The binder covered a patch of strands and loops on xanthine dehydrogenase from Pseudomonadota, where prolines and aromatic rings lay among charged side chains. It was a minibinder of 68 residues, which met this surface with its second helix, its third helix and the loop between them. Every structure and outcome described here was computed, and no binding was measured in an experiment.

Target sequence, which may be a single domain of the enzyme: MSVLSALAQKPSRVTCEALVVDVKGSAPTAIGRSLALRGDDALLGTVGGGQMEYSVLNHLRGNDNWPARLEFVLGTKEDQCCGGRVAIALIDVPPFFSGLYDAGAARVYQVDERGFLHLIAGITQHGQRRGDSVAWNLLENIYHPGFSEDGAYFFLPSVQQQSVWVFGAGHVGRAFAKLAVGLDFQITVFDDRSDWAVPEAFPEEITLKKNCTPESFRELPHSDIVLIMTYSHAQDYALLEHFLNQPLTYLGVIASQSKCARFQHQLIRSGHQIPECLHMPMGLPGMGKKPSEIAVSILAELLQLRQKGAIPCQF

Starting binder sequence: MEERLRRAKRRLERLLASASAKSESLREEAEAWRDYFRRLRRRRGSFEDIPIFNWDVESLEEFLDAAA

Predicted complex (target, then binder):
């Protein structure tokens, strides 16, 4: 492609998308995943990759004779006898969304009499709501992608990033932040040491706060997940005591066995009950002592709890 | 609703007929609307077969009013 050809291309518009509307059995995808075509060349998102995605792309690029749905039966010789089934809707995107489309953003589709989905409401990556206000009201209590009970709508809630507050910008906090990016966590790191809470040590997605006091987090939205790993035993305990009686789904403290025993003893003497959400020491056992190994053990525990429903589910 | 959509689409065609004398961004937006309806028609046929959604009509009218 020449430079002149590339410069002559129109501003990117999303004109169509493919949306996973049903999944049965084993499949490399989930309901609500989408793939959008920007002009003829650019792709946003995925419906699961592989041969299925190639076939979906061919249909999107064809522009004519679209079925309302594509049906895939995912079985191979190596799968023995069972395969998944995936249904994918092909959707034309109207102009008023095309410049503001975000594949992960909440949106609502209306289903017509022939089964086609029509985009009627969406949200930009900057939080602007566009489209039918009635559709937005219907979405308010929808937490999982799927059809309405009467089949007239398909709801796609936004990908929810679970808020995580990390107290400590040391080596473990840094390793955790780097690993957790891309796993649908919204991470805020607190450290009162200004030479540790530096942007260069963290991915751009991380929010950094230079104080570990209530003043520093009073102005922030509530977080259901709190990880305590500061440089100070006294600071760790003060934070633990502060968060102990708050409605958290996970409260974690990095600690040796002896630190755990001391903190539990101090909490009981102070009249506190130990909540079920307290994980002290936090992280799965037996995973090593390097900062990145500790970070993996913590992240693994969070992901296990997410899978069990003890921490709110993603899609 | 079908009559309202037909009137709005006629306004769009008149705008396209004159768009070469107007701004490039106006012409591009008008063409995007035309292309959207062309894609829908290829699958559905006449205007009577096109599903009527209030947001389609309102969004197109908003664009056309701004372009006037």
């Amino acid at each position: 492609m020449s430079v002149l050809s590339a410069l002559a291309q129109k501003p990117s518009r999303v004109t169509c998308e493919a949306l996973v509307v049903d999944v049965k059995g084993s499949a490399p995808t989930a309901i609500g995943r989408s793939l959008a075509l920007r002009g003829d060349d650019a792709l946003l998102g995925t419906v699961g990759g592989g041969q299925m995605e190639y076939s979906v792309l061919n249909h999107l690029r064809g522009n004519d004779n679209w079925p309302a749905r594509l049906e895939f039966v995912l079985g191979t010789k190596e799968d023995q006898c069972c395969g998944g089934r995936v249904a994918i809707a092909l959707i034309d995107v109207p102009p008023f969304f095309s410049g503001l489309y975000d594949a992960g953003a909440a949106r609502v589709y209306q289903v017509d009499e022939r089964g086609f989905l029509h985009l009627i409401a969406g949200i930009t990556q900057h939080g602007q709501r566009r489209g039918d206000s009635v559709a937005w009201n219907l979405l308010e209590n929808i937490y999982h992608p799927g059809f309405s009970e009467d089949g007239a709508y398909f709801f796609l809630p936004s990908v929810q990033q679970q808020s995580v507050w990390v107290f400590g910008a040391g080596h473990v906090g840094r390793a955790f932040a780097k690993l957790a990016v891309g796993l649908d966590f919204q991470i805020t790191v607190f450290d009162d040491r200004s030479d540790w809470a530096v942007p260069e040590a963290f991915p751009e997605e991380i929010t950094l706060k230079k104080n570990c006091t209530p003043e520093s987090f009073r102005e922030l939205p509530h977080s259901d997940i709190v990880l305590i790993m500061t440089y100070s035993h006294a600071q760790d305990y003060a934070l633990l005591e502060h968060f102990l009686n708050q409605p958290l789904t996970y409260l974690g403290v990095i600690a040796s066995q002896s630190k755990c025993a001391r903190f539990q003893h101090q909490l009981i003497r102070s009249g506190h009950q130990i909540p079920e959400c307290l994980h002290m020491p936090m992280g799965l056992p037996g995973m090593g002592k390097k900062p990145s190994e500790i970070a993996v053990s913590i992240l693994a525990e969070l992901l296990q709890l997410r899978q069990k429903g003890a921490i709110p589910c993603q899609f | 609703m079908e009559e309202r959509l037909r009137r709005a689409k006629r306004r769009l065609e008149r705008l396209l007929a004159s768009a070469s004398a107007k701004s490039e961004s106006l012409r591009e937006e008008a063409e995007a609307w035309r292309d959207y309806f062309r894609r829908l028609r290829r699958r559905r046929g006449s205007f009577e077969d096109i599903p009527i959604f209030n947001w389609d009509v309102e969004s197109l009218e908003e664009f056309l009013d701004a372009a006037a």

Along the binder's second helix, Glu29 formed a salt bridge with target Arg13, while Ala32, Trp33 and Tyr36 gathered around target Pro95. A run of binder arginines followed: Arg39 and Arg43 paired with target Asp92, Arg42 paired with target Asp64, and Arg44 reached target Phe116 and His118. In the binder's loop, Pro51 and Phe53 lay over the target's strands. From the third helix, Trp55 and Ser59 met target Phe96.

Each candidate carried one substitution in the binder and was compared with the reference, meaning the best design up to that point. The starting design was the first reference.

With Arg43Ile, in the second helix, predicted affinity fell. The arginine had rested against target Trp66 while forming its salt bridge with target Asp92. Isoleucine is short, branched and uncharged, so it could not supply that pairing. The candidate could not be placed reliably on the target, which left the lost charge and reach as a likely cause only. Arg43 was retained.

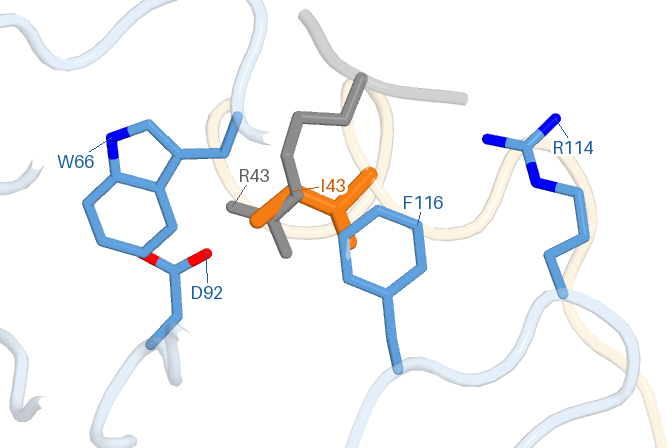
Arg43Ile laid onto the earlier design's pose, with the old side chain in gray, the new one in orange, and target Trp66, Asp92, Arg114 and Phe116 in blue. In every panel, a dashed line is a polar contact in that particular model; only those that persist from model to model count as bonds in the text.

Leu40Arg, one turn earlier in the same helix, was inferior by the score and was set aside. The leucine had only grazed target Asp92. An arginine there might in principle have paired with that acid, but the modelling gave no dependable binding arrangement. Another positive charge among the binder's clustered arginines may have been unfavorable, or the leucine may have supported the binder's own fold.

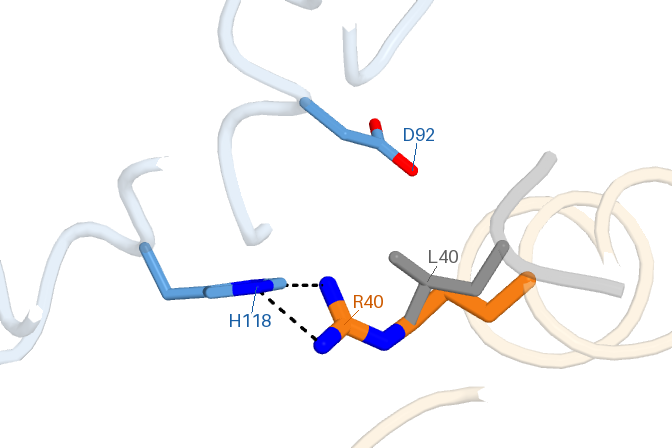
Leu40Arg, shown with target Asp92 and His118.

Trp55Glu, in the third helix, raised predicted affinity and became the reference. The tryptophan had lain against target Phe96 and Ile120. The glutamate kept the contact with Ile120 and also met target Asp132, which put like charges close together. Elsewhere, binder Arg43 gained a hydrogen bond to the backbone of target Leu60. The binder also lost the Glu29 salt bridge to target Arg13, the Trp33 contact with target Phe96, and a hydrogen bond from Arg39 to the backbone of target Thr15. These contacts did not readily explain the gain, although the large indole ring may have been a poor fit for the site.

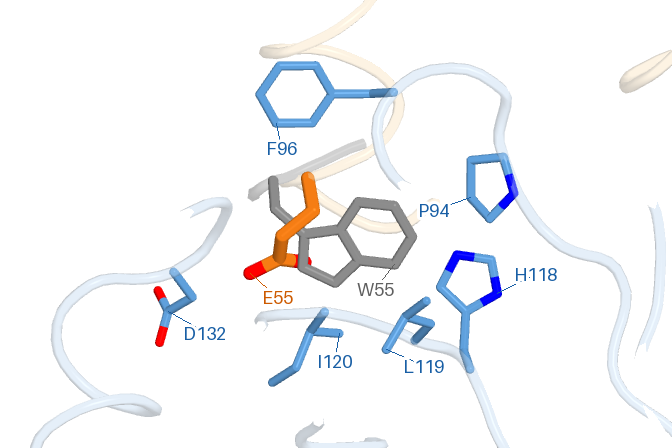
Trp55Glu among target residues including Phe96, Ile120 and Asp132.

Predicted affinity fell sharply with Arg43Glu, and the reference stood. In that reference, Arg43 hydrogen-bonded to the backbone of target Leu60 and Gly62, lay against target Asn63 and Trp66, and paired with target Asp92. Its main chain also bonded to that of target Asn65 and Trp66. No trustworthy placement emerged for the glutamate candidate. Reversing the charge probably turned attraction to Asp92 into repulsion, and it removed a side chain able to donate hydrogen bonds to backbone carbonyls.

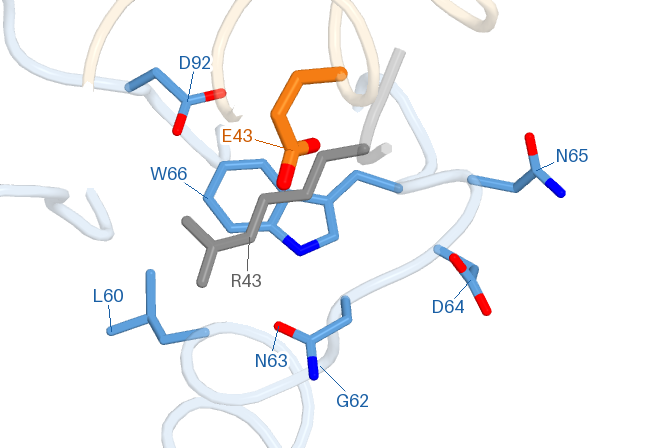
Arg43Glu laid onto the earlier design's pose, with target residues including Leu60, Gly62, Trp66 and Asp92.

Glu55Ser was superior by the score and was carried forward as the new reference. The serine stayed against target Ile120 and touched target Phe97, while binder Arg39 recovered its hydrogen bond to the backbone of target Thr15. Removing the negative charge beside target Asp132 plausibly helped. Serine also did this without restoring the bulk of tryptophan, which suggested that a small, neutral side chain suited the position.

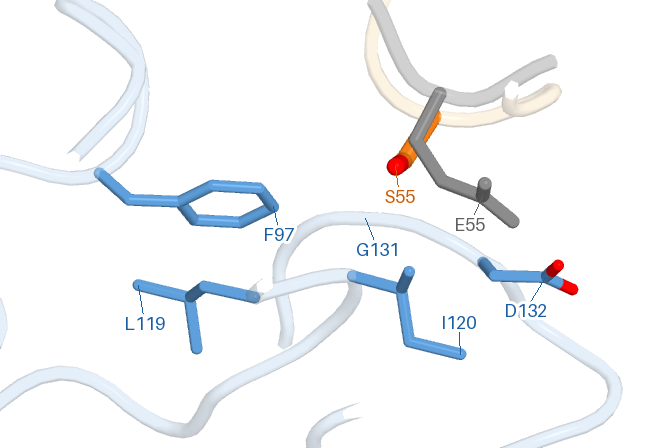
Glu55Ser beside target Phe97, Leu119, Ile120, Gly131 and Asp132.

Lys9Met, in the first helix, was expected to reduce affinity and was not kept. Neither the lysine nor the methionine made lasting contact with the target, so the interface offered no explanation. An indirect effect on the binder's fold or overall charge was possible.

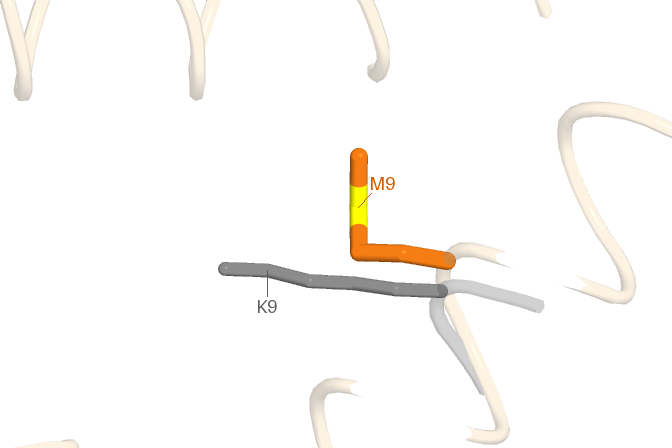
Lys9Met, with no target residue near enough to be drawn.

The loop substitution Pro51His lowered predicted affinity, so the proline stayed. It had sat against target Asp112, whereas the histidine found no consistent partner. Binder Trp33 and Ile52 gained contacts with target Phe96 and His118, respectively. Against that, binder Phe53 left target Gln110, binder Glu29 left target Arg13, and binder Glu28 lost a salt bridge with target Lys10. Proline restricts the backbone, and these scattered changes suggested that it had helped to hold the loop in shape.

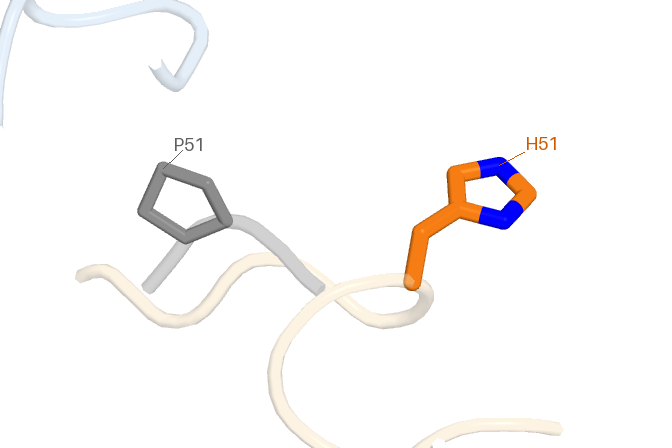
Pro51His, with the old binder laid onto the new pose and no target residue close enough to appear.

Glu29Phe, in the second helix, was far inferior by the score and was dropped. The glutamate had leaned against target Arg13. The phenylalanine instead lay among target Ala6, Gln9, Lys10 and Pro11. Binder Glu28 and Ala32 also picked up target Pro11, binder Ala66 reached target Val3, and Ala32 lost its contact with Arg13. The ring appeared to favor a different arrangement against the target's N-terminal segment, and the added contacts apparently did not make up for losing an acid near Arg13.

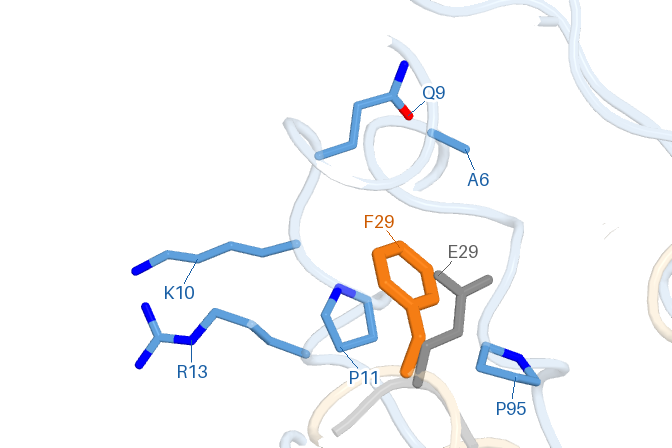
Glu29Phe with target Ala6, Gln9, Lys10, Pro11, Arg13 and Pro95.

Gly45Asn, in the loop, left predicted affinity about the same, and the reference was unchanged. The glycine's backbone had hydrogen-bonded to target Asn65, which the asparagine only brushed. That bond may have contributed little, and asparagine can adopt some of the backbone shapes that glycine favors in turns.

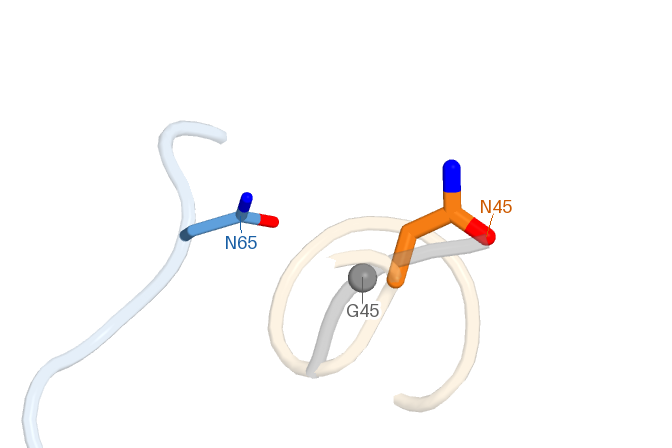
Gly45Asn next to target Asn65.

Glu48Asp, farther along the loop, was roughly level with the reference by the score and was not adopted. Neither acid engaged the target in a sustained way. Shortening the side chain while keeping its charge presumably changed little at the interface.

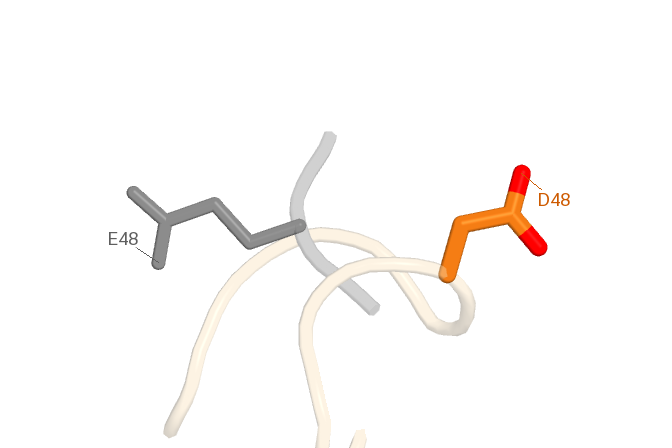
Glu48Asp, with the old binder laid onto the new pose and no target residue within drawing range.

Phe53Ser, also in the loop, was expected to reduce affinity, and the phenylalanine was kept. Its ring had pressed against target Gln110 and His118, while the serine made only glancing contact with target Gln110 and Ile120. Binder Ser55 gained a hydrogen bond to the backbone of Ile120, but this seemed too little to replace a broad aromatic face lying across the strands.

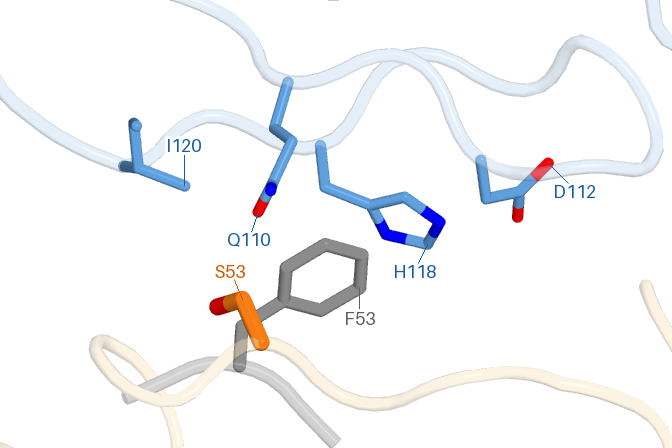
Phe53Ser with target Gln110, Asp112, His118 and Ile120.

Arg43Ile, this time made in the reference that carried Ser55, again lowered predicted affinity and was discarded. Here the contacts could be compared. Isoleucine still touched target Trp66, but the salt bridge to target Asp92 was gone, as were the hydrogen bonds to the backbone of target Leu60, Gly62 and Trp66. Taken with the earlier candidates at this position, the result suggested that nonpolar contact alone could not stand in for a long, positively charged hydrogen-bond donor.

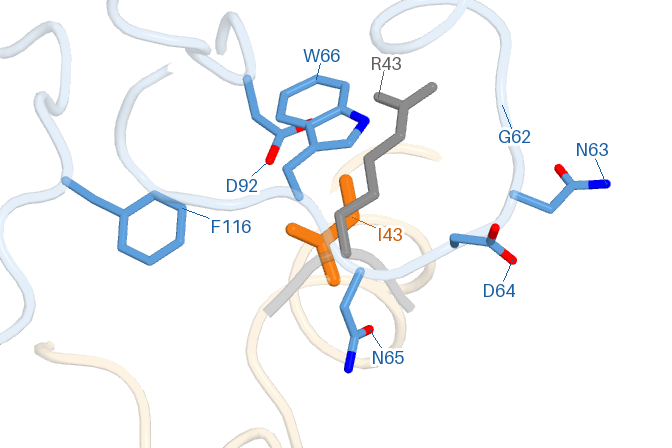
Arg43Ile among target residues including Gly62, Trp66, Asp92 and Phe116.

Ser55Asn was inferior by the score, leaving serine in place. Where the serine had fitted against target Phe97 and Ile120, the asparagine only skimmed those residues and target Leu119. Binder Glu29 also lost its contact with target Arg13. Since asparagine is likewise neutral and polar, small size was probably part of serine's advantage, a reading consistent with the tryptophan and glutamate results.

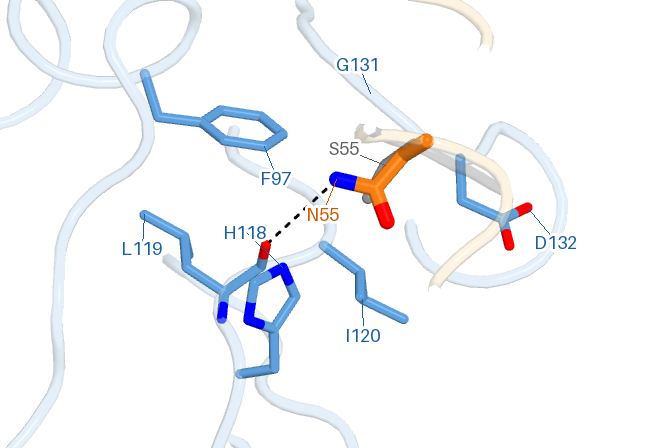
Ser55Asn with target residues including Phe97, Leu119, Ile120 and Asp132.

Arg44Tyr, at the end of the second helix, was expected to enhance affinity and became the reference. The arginine had formed a salt bridge with target Asp92, rested on target Phe116 and hydrogen-bonded to target His118, while its backbone bonded to target Arg114. Tyrosine gave up the salt bridge but preserved the rest. It also settled against target Pro67, Arg114 and His118 and added a hydrogen bond to target Asp112.

Nearby, binder Arg39 gained contact with target Trp66, and binder Arg43 both touched target Pro67 and bonded to its backbone. The binder lost the Glu28 salt bridge to target Lys10, the Glu29 contact with target Arg13 and the Tyr36 contact with target Val93. A flat ring tipped with a hydroxyl probably suited this site because it could offer close packing and hydrogen bonding together.

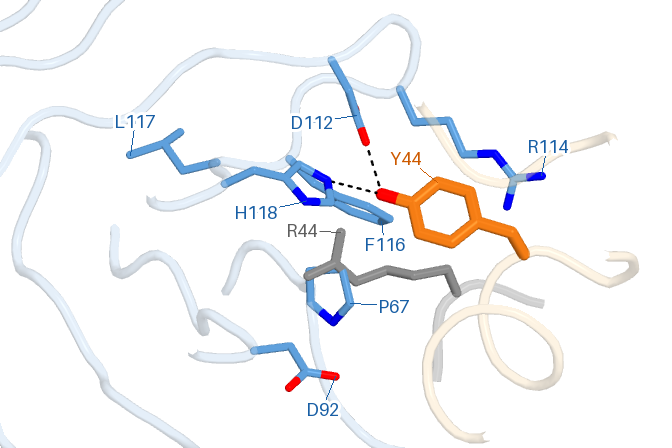
Arg44Tyr among target residues including Pro67, Asp92, Asp112, Arg114, Phe116 and His118.

The best design of the series combined Arg44Tyr + Trp55Ser, the latter reached by way of glutamate. It was far superior to the starting design by the score, and its interface was predicted with confidence.

Final binder sequence: MEERLRRAKRRLERLLASASAKSESLREEAEAWRDYFRRLRRRYGSFEDIPIFNSDVESLEEFLDAAA

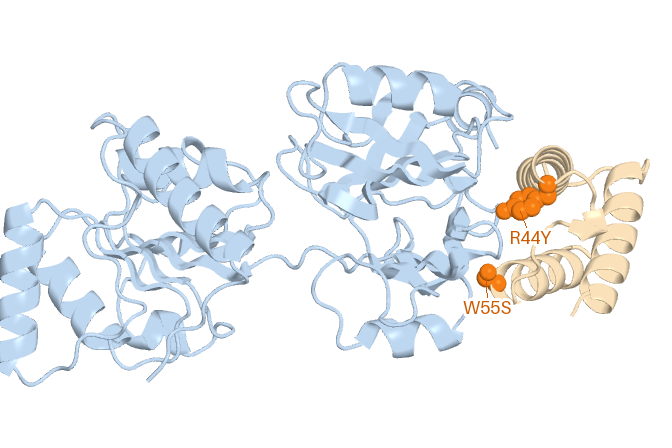
The whole final complex, with the target in pale blue, the binder in pale orange and the side chains that differ from the start as orange spheres.

Overall, the predictions favored a binder whose second helix carried much of the interface. Ala32, Trp33 and Tyr36 supplied nonpolar surface around target Pro95, and Arg39 and Arg42 paired with target Asp92 and Asp64, although none of these binder positions was varied. Position 43 did best with arginine beside target Trp66 and Pro67, and position 44 with tyrosine among target Asp112, Phe116 and His118. In the loop, the preferred residues were a rigid proline at 51 and an aromatic ring at 53. In the third helix, a small, neutral serine at 55 suited the space by target Ile120 and Asp132. Binder positions 45 and 48 tolerated the substitutions tried.

The predictions argued against isoleucine and especially an acid at binder position 43, phenylalanine at 29, another arginine at 40, and the larger side chains tried at 55. They also disfavored giving up the loop's proline or phenylalanine and, for no reason visible at the interface, placing methionine at 9.